# Side-chain replacements in a minibinder against PTS cellobiose transporter subunit IIB

The target was subunit IIB of a PTS cellobiose transporter from Bacillota.

Target sequence: MKKVLIICAAGMSSSLIAKKTTDFFKTKNVPIELDATTVSKAPQLIQRGDFDFYLVSPQAKMSYEGLAKEAEKMGLPIDNIPPQSYIPTEAGITSLAKQVFTQLKPQLQAEK

Starting binder sequence: NNEGLSPEEQLARFFGLEEEPPPIVRAIKHHIKLVPEVGEMIKNEGLSEGMVREILSTYAMATEEFIDFIKKELN

Modelled complex:
């Protein structure tokens, strides 16, 4: 199971997006799950190293550089979510899932 | 047909990772899909006022980035 952490700016939609995107991967039988946290909690979670990929919500983009420094210390990938992927509609969730899958595909193939 | 493919291979084909349309075509197709989906979600899913405000704010950001991308591709 690969784990992805969405880092949000204390919004309401991050948990819904994490759940819908996890459900997308479950429907496709791909072992990826997403969770969400806030910018304030994110450095501690990155330091634990329990996630394979970090994503910064569009509203938290200003925090990206500081969070990227923490992820780089752990040798773990981090990216920004474009706003068109941060909308919990079918197109938004599909686009976010594509971004996540594209990042993690080499790791999933290596386990085979 | 997807028979004989692993779930990961099926998903790669679903996303078209082996052959993608030009970036401008992808951006236009995506934004065209978003417009009615946002309206349908707000109308039908019983979302709180706060959630609706957040989604519309994010949609406004997406529209601005779409416009900026189109302007860049035309230059």
């Amino acid at each position: 199971m690969k784990k992805v952490l969405i880092i949000c700016a204390a919004g309401m939609s991050s948990s819904l997006i994490a759940k819908k995107t996890t459900d997308f991967f479950k429907t496709k039988n791909v072992p990826i799950e997403l969770d969400a946290t806030t910018v304030s909690k994110a450095p501690q979670l990155i330091q634990r190293g329990d996630f394979d990929f970090y994503l910064v919500s569009p509203q938290a983009k200003m925090s990206y550089e500081g969070l990227a420094k923490e992820a780089e210390k752990m040798g773990l990938p981090i990216d920004n979510i474009p706003p068109q992927s941060y909308i919990p509609t079918e197109a938004g969730i599909t686009s976010l899932a594509k971004q996540v899958f594209t990042q993690l595909k080499p790791q999933l193939q290596a386990e085979k | 047909n997807n028979e004989g493919l692993s779930p990961e291979e099926q998903l790669a084909r679903f996303f078209g990772l082996e052959e993608e349309p030009p970036p401008i075509v992808r951006a236009i197709k995506h934004h065209i899909k978003l417009v009615p989906e946002v309206g349908e979600m707000i109308k039908n899913e019983g979302l709180s006022e706060g959630m609706v405000r957040e989604i519309l704010s994010t949609y406004a950001m997406a529209t601005e980035e779409f416009i900026d991308f189109i302007k860049k591709e035309l230059n």

All structures and outcomes described here were computed, and no affinity was measured.

## 1. Glu20Ser + Met61Phe

The Glu20Ser + Met61Phe mutant was predicted to bind far more weakly than the baseline, here the starting binder, and was not kept. Binder loop residue Glu20 had formed a salt bridge with target Lys98, and Met61 in helix 3 had rested against target Pro58 and Pro83. The mutant could not be placed reliably on the target. Either the lost charge or the rigid aromatic ring may have been responsible.

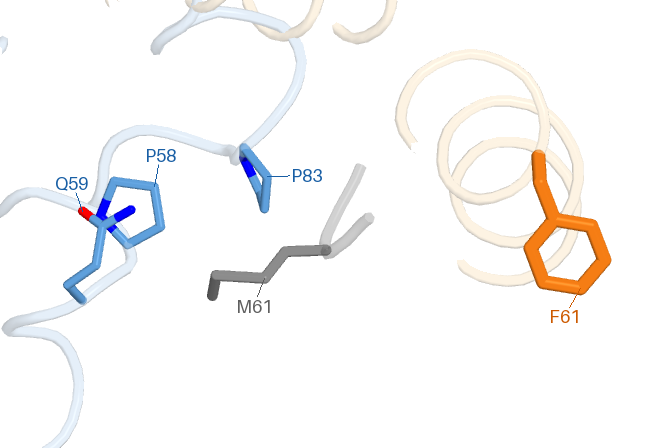
Met61Phe overlaid on the baseline pose near target Pro58, Gln59 and Pro83, with the old side chain gray, the new one orange and target residues blue. Only one of the repeated predictions is pictured each time, with dashes for its possible hydrogen bonds; a bond that most other predictions lack is treated as absent in the text.

## 2. Tyr59Leu

For Tyr59Leu, the predicted change in binding was an increase, and this mutant became the baseline. Both side chains at this helix 3 position lay against target Ile87. The contacts therefore did not explain the gain, although leucine may fit this aliphatic neighbor better than a larger, hydroxyl-bearing ring.

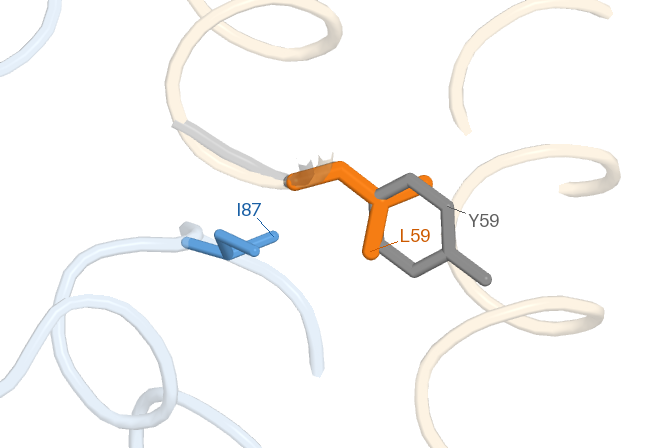
Tyr59Leu beside target Ile87.

## 3. Lys33Phe + Thr58Ile

With Lys33Phe + Thr58Ile, the binder was predicted to grip the target far less well, and both replacements were dropped. In helix 2, Lys33 had leaned on target Ala91, which phenylalanine only grazed. In helix 3, Ile58 retained threonine's contacts with target Pro83, Tyr86 and Ile87 but, lacking a hydroxyl, touched Gln59 without hydrogen bonding to it. The salt bridge from binder Glu45 to target Lys20 and the packing of binder Glu54 against target Met12 also disappeared. The lost polar bonds plausibly mattered, but neither replacement was tested alone.

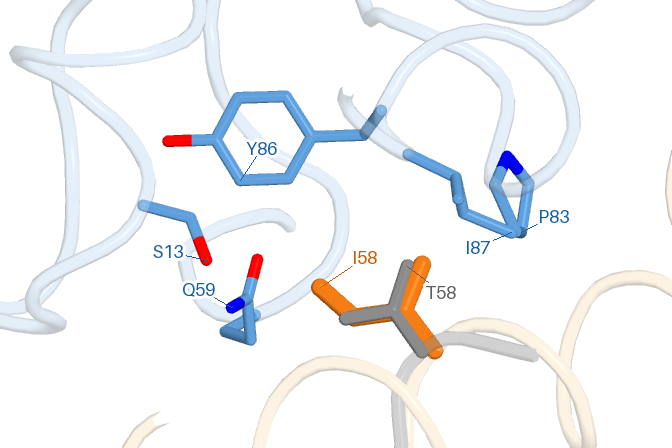
Thr58Ile among target Ser13, Gln59, Pro83, Tyr86 and Ile87.

## 4. Glu37Met

Glu37Met yielded a binder expected to hold the target much less firmly than the baseline, which was retained. Glu37, in binder helix 2, had hydrogen bonded to target Thr89 and to the backbone of Glu90 and Ala91. No dependable complex emerged with methionine, which has similar reach but no carboxylate. Those bonds apparently outweighed any repulsion from the nearby target Glu90 side chain.

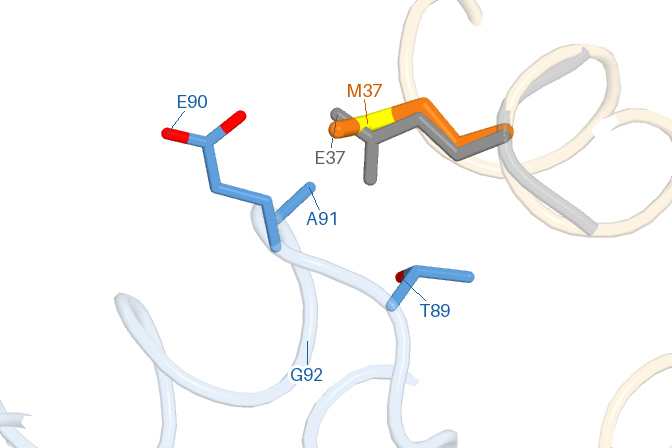
Glu37Met near target Thr89, Glu90, Ala91 and Gly92.

## 5. Pro22Asp

The Pro22Asp mutant was predicted to bind more tightly and became the baseline. Neither residue at this binder loop position made a persistent target contact. Elsewhere, binder Phe14 and Leu17 lost contact with target Phe24 and Phe101, respectively, and binder Glu20 lost its salt bridge to target Lys98. These changes did not account for the gain, which may have arisen from altered loop geometry or charge.

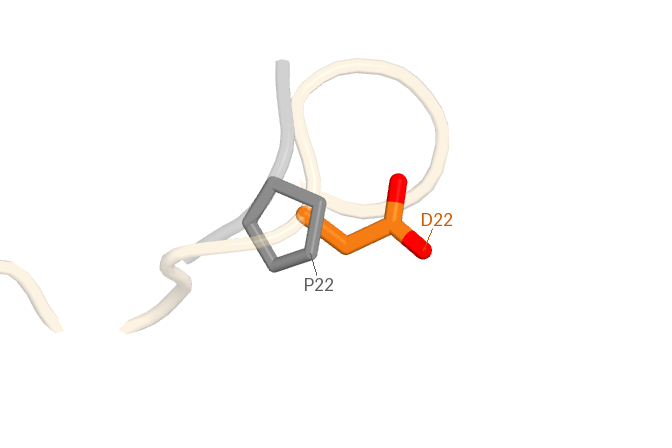
Pro22Asp, with no target residue close enough to be drawn.

## 6. Glu37Tyr

The computed effect of Glu37Tyr was a large decrease in binding, so the baseline stood. Tyrosine lay against target Thr89 but made none of glutamate's hydrogen bonds, and binder Glu54 no longer packed against target Ser13. A hydroxyl on a bulky ring appeared to be a poor substitute for the carboxylate.

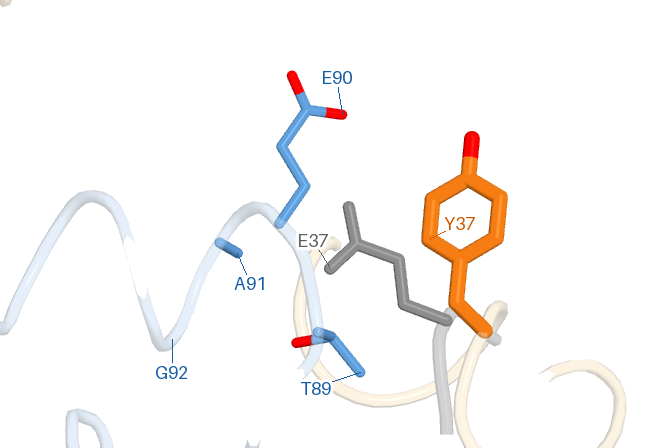
Glu37Tyr near target Thr89, Glu90, Ala91 and Gly92.

## 7. Met41Asp + Leu59Phe

With Met41Asp + Leu59Phe, the modelled grip on the target was far worse, and neither replacement was kept. Met41, in binder helix 2, had covered target Pro88, whereas the shorter aspartate only brushed Pro88 and Thr89. Binder Phe59 still contacted target Ile87. Placing a charge beside a nonpolar proline may have been costly, as may restoring an aromatic ring at position 59, but the two effects could not be separated.

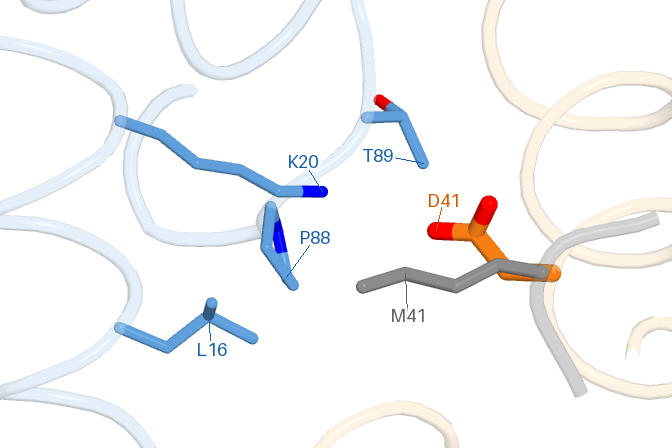
Met41Asp near target Leu16, Lys20, Pro88 and Thr89.

## 8. Glu37Lys

Glu37Lys gave a binder predicted to hold the target much less firmly than the baseline and was set aside. Although lysine might have paired with target Glu90, it only rested against Thr89, and binder Glu54 lost its packing against target Met12. Lysine cannot accept hydrogen bonds from backbone amides, which was the likely role of glutamate here.

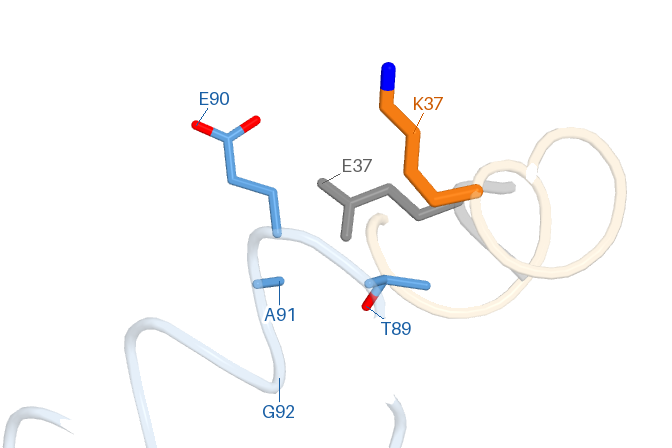
Glu37Lys near target Thr89, Glu90, Ala91 and Gly92.

## 9. Glu65Asp

The Glu65Asp mutant was predicted to bind about as well as the baseline, which remained unchanged. Both acids at this position in binder helix 3 touched target Pro83, suggesting that the contact did not require the extra length of glutamate.

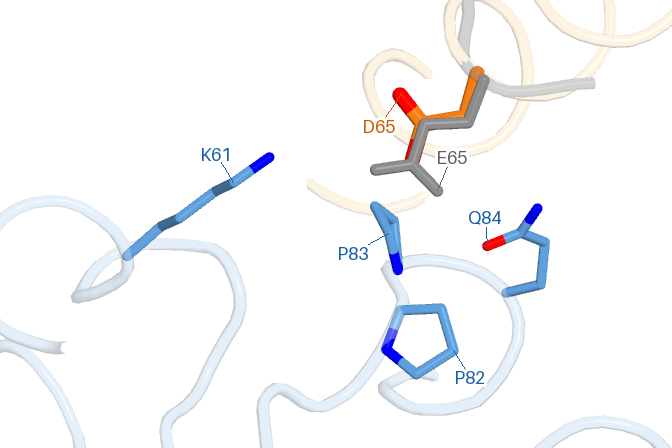
Glu65Asp near target Lys61, Pro82, Pro83 and Gln84.

## 10. Phe15Trp

For Phe15Trp, the computed change in binding was a decrease, and phenylalanine was retained. In binder helix 1, both rings contacted target Phe24, Ala97, Lys98 and Phe101, and the mutant added a contact between binder Glu8 and target Val30. The contacts gave no clear reason for the decline, though the larger indole may have fitted this mostly nonpolar site less well.

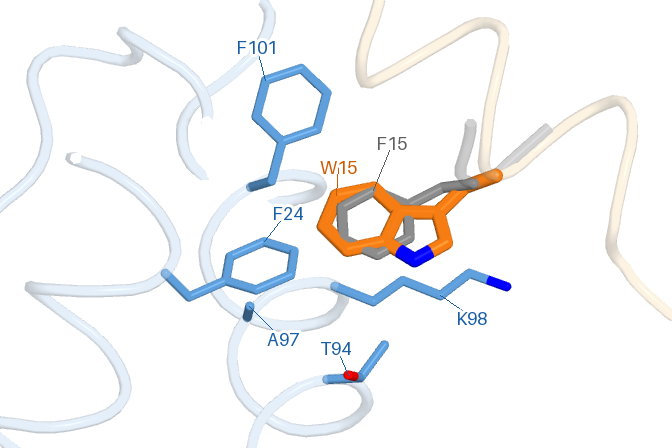
Phe15Trp among target Phe24, Thr94, Ala97, Lys98 and Phe101.

## 11. Glu45Ala + Glu54Ala

With Glu45Ala + Glu54Ala, the binder was expected to grip the target far less well, and the pair was discarded. Glu45, in helix 2, had formed a salt bridge with target Lys20. Glu54, in helix 3, had sat against target Gly11, Met12 and Ser13, hydrogen bonding to the Ser13 side chain and the backbone of Met12 and Ser13. Alanine can supply none of these side-chain bonds, and no reliable binding mode was found. The share of each replacement was unresolved.

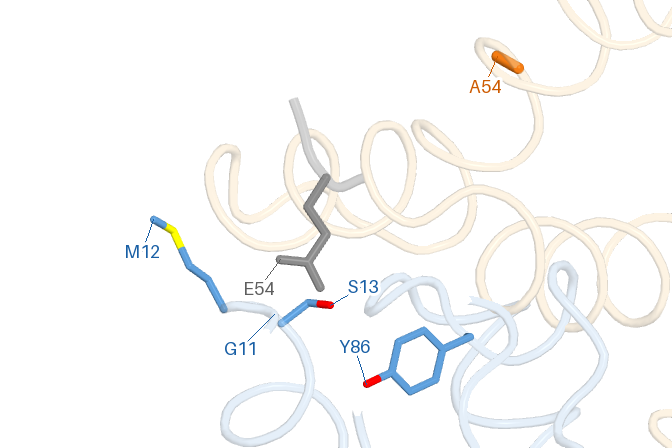
Glu54Ala overlaid on the baseline pose near target Gly11, Met12, Ser13 and Tyr86.

## 12. Glu54Lys

Glu54Lys produced a binder predicted to hold the target much less firmly than the baseline, and it was not adopted. Its position on the target was again uncertain, this time with binder Glu45 intact. Target Ser13 begins a helix, where exposed backbone amides generally favor an anion, so losing the carboxylate plausibly contributed to both this result and the preceding one.

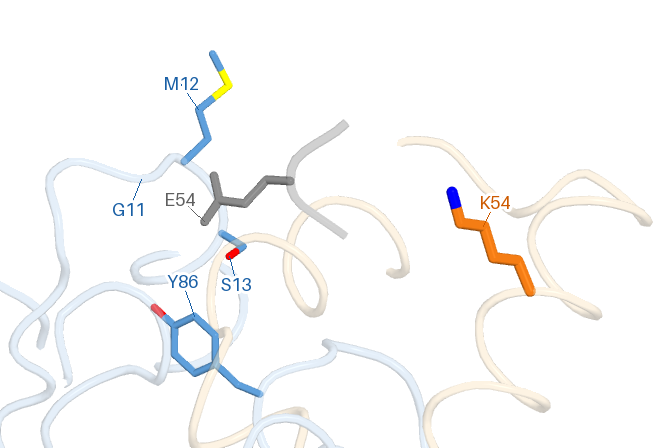
Glu54Lys overlaid on the baseline pose near target Gly11, Met12, Ser13 and Tyr86.

## 13. Glu37Ala

The Glu37Ala mutant was predicted to bind far more weakly than the baseline and was dropped. Alanine touched target Thr89 without hydrogen bonding. Binder His30 also lost its hydrogen bond to the target Gln84 backbone and its contacts with Gln84 and Ala91. Because even a small side chain fared poorly, crowding alone seemed unlikely to explain the earlier results at position 37.

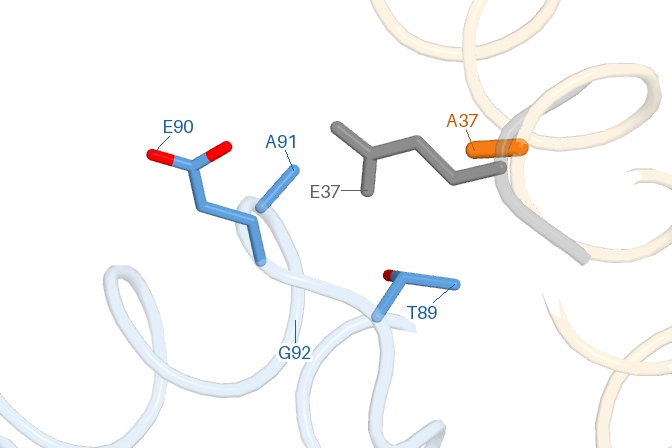
Glu37Ala near target Thr89, Glu90, Ala91 and Gly92.

## 14. Glu37His

The predicted effect of Glu37His was a large decrease in binding, leaving the baseline in place. Histidine scarcely reached target Thr89 and reproduced none of glutamate's hydrogen bonds. Polarity alone thus appeared insufficient, consistent with a need for a well-placed carboxylate.

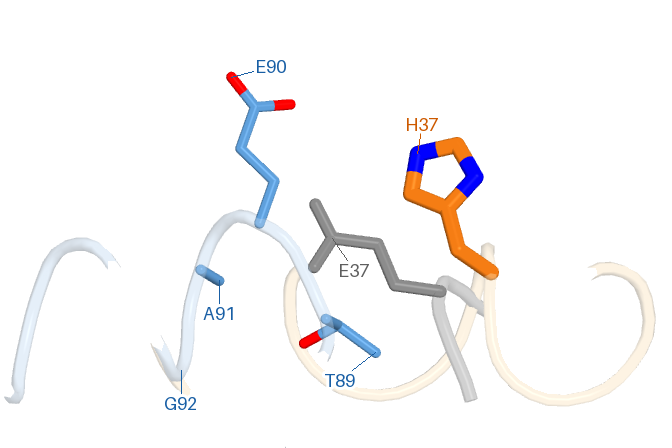
Glu37His near target Thr89, Glu90, Ala91 and Gly92.

## 15. Glu18Leu + Gly39Pro

With Glu18Leu + Gly39Pro, the binder was predicted to grip the target better, and both replacements entered the baseline. In helix 1, Glu18 had made no lasting target contact, and leucine only grazed target Thr94. Position 39, in helix 2, had no stable target contact as either residue, while binder Glu54 lost its packing against target Ser13. The contacts explained little. Added nonpolar surface or a more constrained backbone may have helped, but neither replacement could be credited alone.

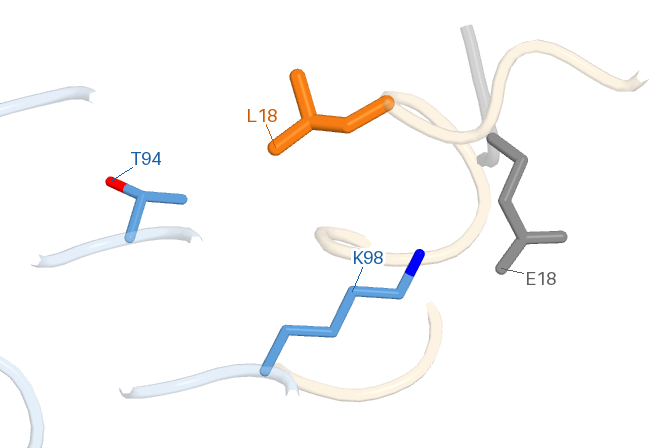
Glu18Leu near target Thr94 and Lys98.

## 16. Ala62Leu

Ala62Leu yielded a binder whose modelled grip was much less firm than that of the baseline, so alanine was kept. In binder helix 3, Ala62 had nestled against target Pro83 and Gln84. Leucine contacted only Gln84, and binder Glu37 lost its packing against target Ala91. The larger side chain probably prevented the helix from seating as closely.

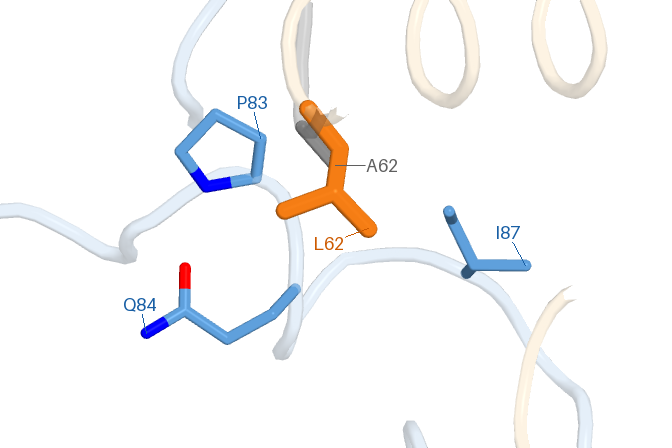
Ala62Leu near target Pro83, Gln84 and Ile87.

## 17. Leu47Ile

The Leu47Ile mutant was predicted to bind more weakly than the baseline and was not carried forward. Binder loop residue Leu47 had lightly touched target Leu16, whereas isoleucine made no consistent contact. Binder Leu34 lost contact with target Ala91, although binder Glu54 regained its packing against target Ser13. Branching nearer the backbone may have shifted the loop and its flanking helices.

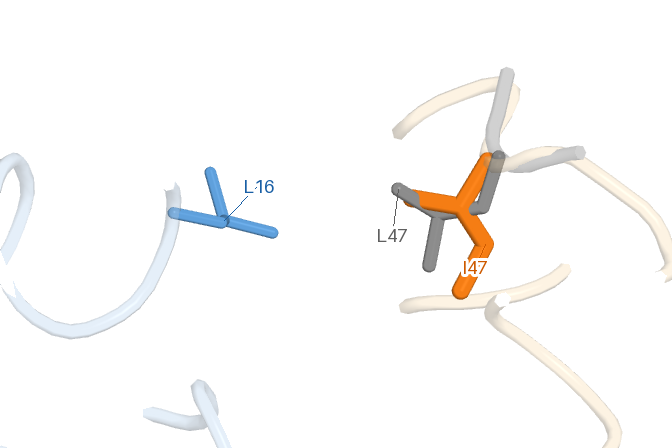
Leu47Ile beside target Leu16.

## 18. Leu59Gly

For Leu59Gly, the computed change in binding was a large decrease, and leucine was retained. Binder Leu59 had rested against target Ile87, and the mutant gave no trustworthy complex. Glycine offers no side chain for that contact and may also have destabilized helix 3.

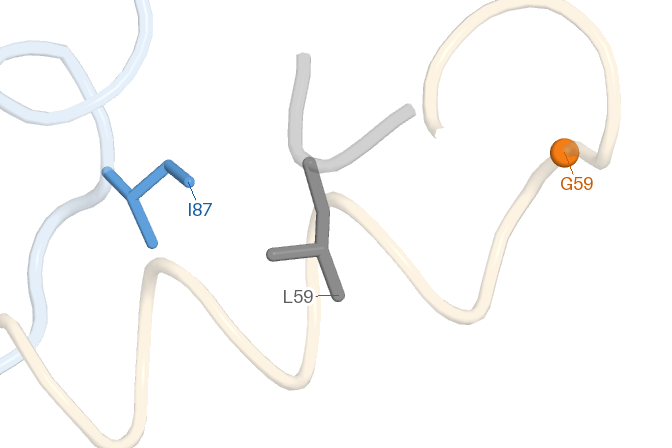
Leu59Gly overlaid on the baseline pose beside target Ile87.

## Resulting design and interface preferences

The best design was the mutant from section 15, carrying Glu18Leu + Pro22Asp + Gly39Pro + Tyr59Leu. It was predicted to bind far better than the starting binder, and its interface was modelled with confidence.

Final binder sequence: NNEGLSPEEQLARFFGLLEEPDPIVRAIKHHIKLVPEVPEMIKNEGLSEGMVREILSTLAMATEEFIDFIKKELN

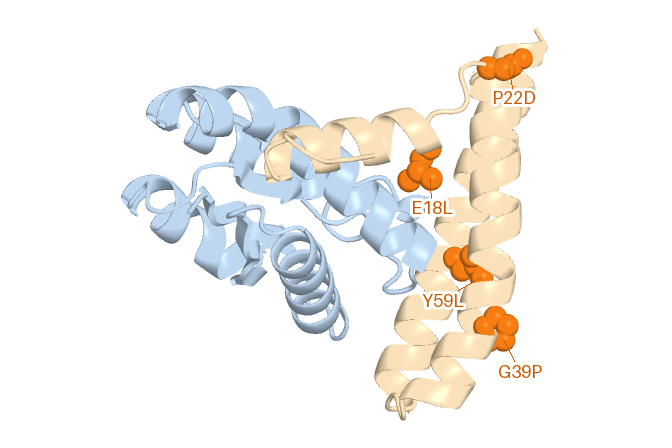
The whole final complex, with the target pale blue, the binder pale orange and side chains that differ from the start shown as orange spheres.

The predictions most clearly favored glutamate at binder positions 37 and 54. Glu37 hydrogen bonded to target Thr89 and the Glu90 and Ala91 backbone, while Glu54 bonded to target Ser13 and the Met12 backbone. Every mutant lacking either carboxylate fared far worse, so reversing the charge to complement target Glu90 is best avoided. Binder Thr58 and Glu45, which engaged target Gln59 and Lys20, also appeared worth preserving, as did Met41 against target Pro88, although these were replaced only in double mutants.

At nonpolar sites, the predictions favored fit over bulk. Against target Ile87, binder position 59 did better with leucine than with tyrosine or glycine. Position 62 preferred alanine to leucine beside target Pro83 and Gln84, and loop position 47 preferred leucine to isoleucine. Position 15 preferred phenylalanine to tryptophan at the target Phe24 and Phe101 patch, which the untested binder Leu11 also covered. Position 65 accepted either acid.

Further predicted gains came from Pro22Asp and from Glu18Leu + Gly39Pro, at positions with little or no target contact. Overall, the predictions favored adjusting such peripheral positions while preserving the carboxylate anchors and avoiding extra bulk at closely fitted sites.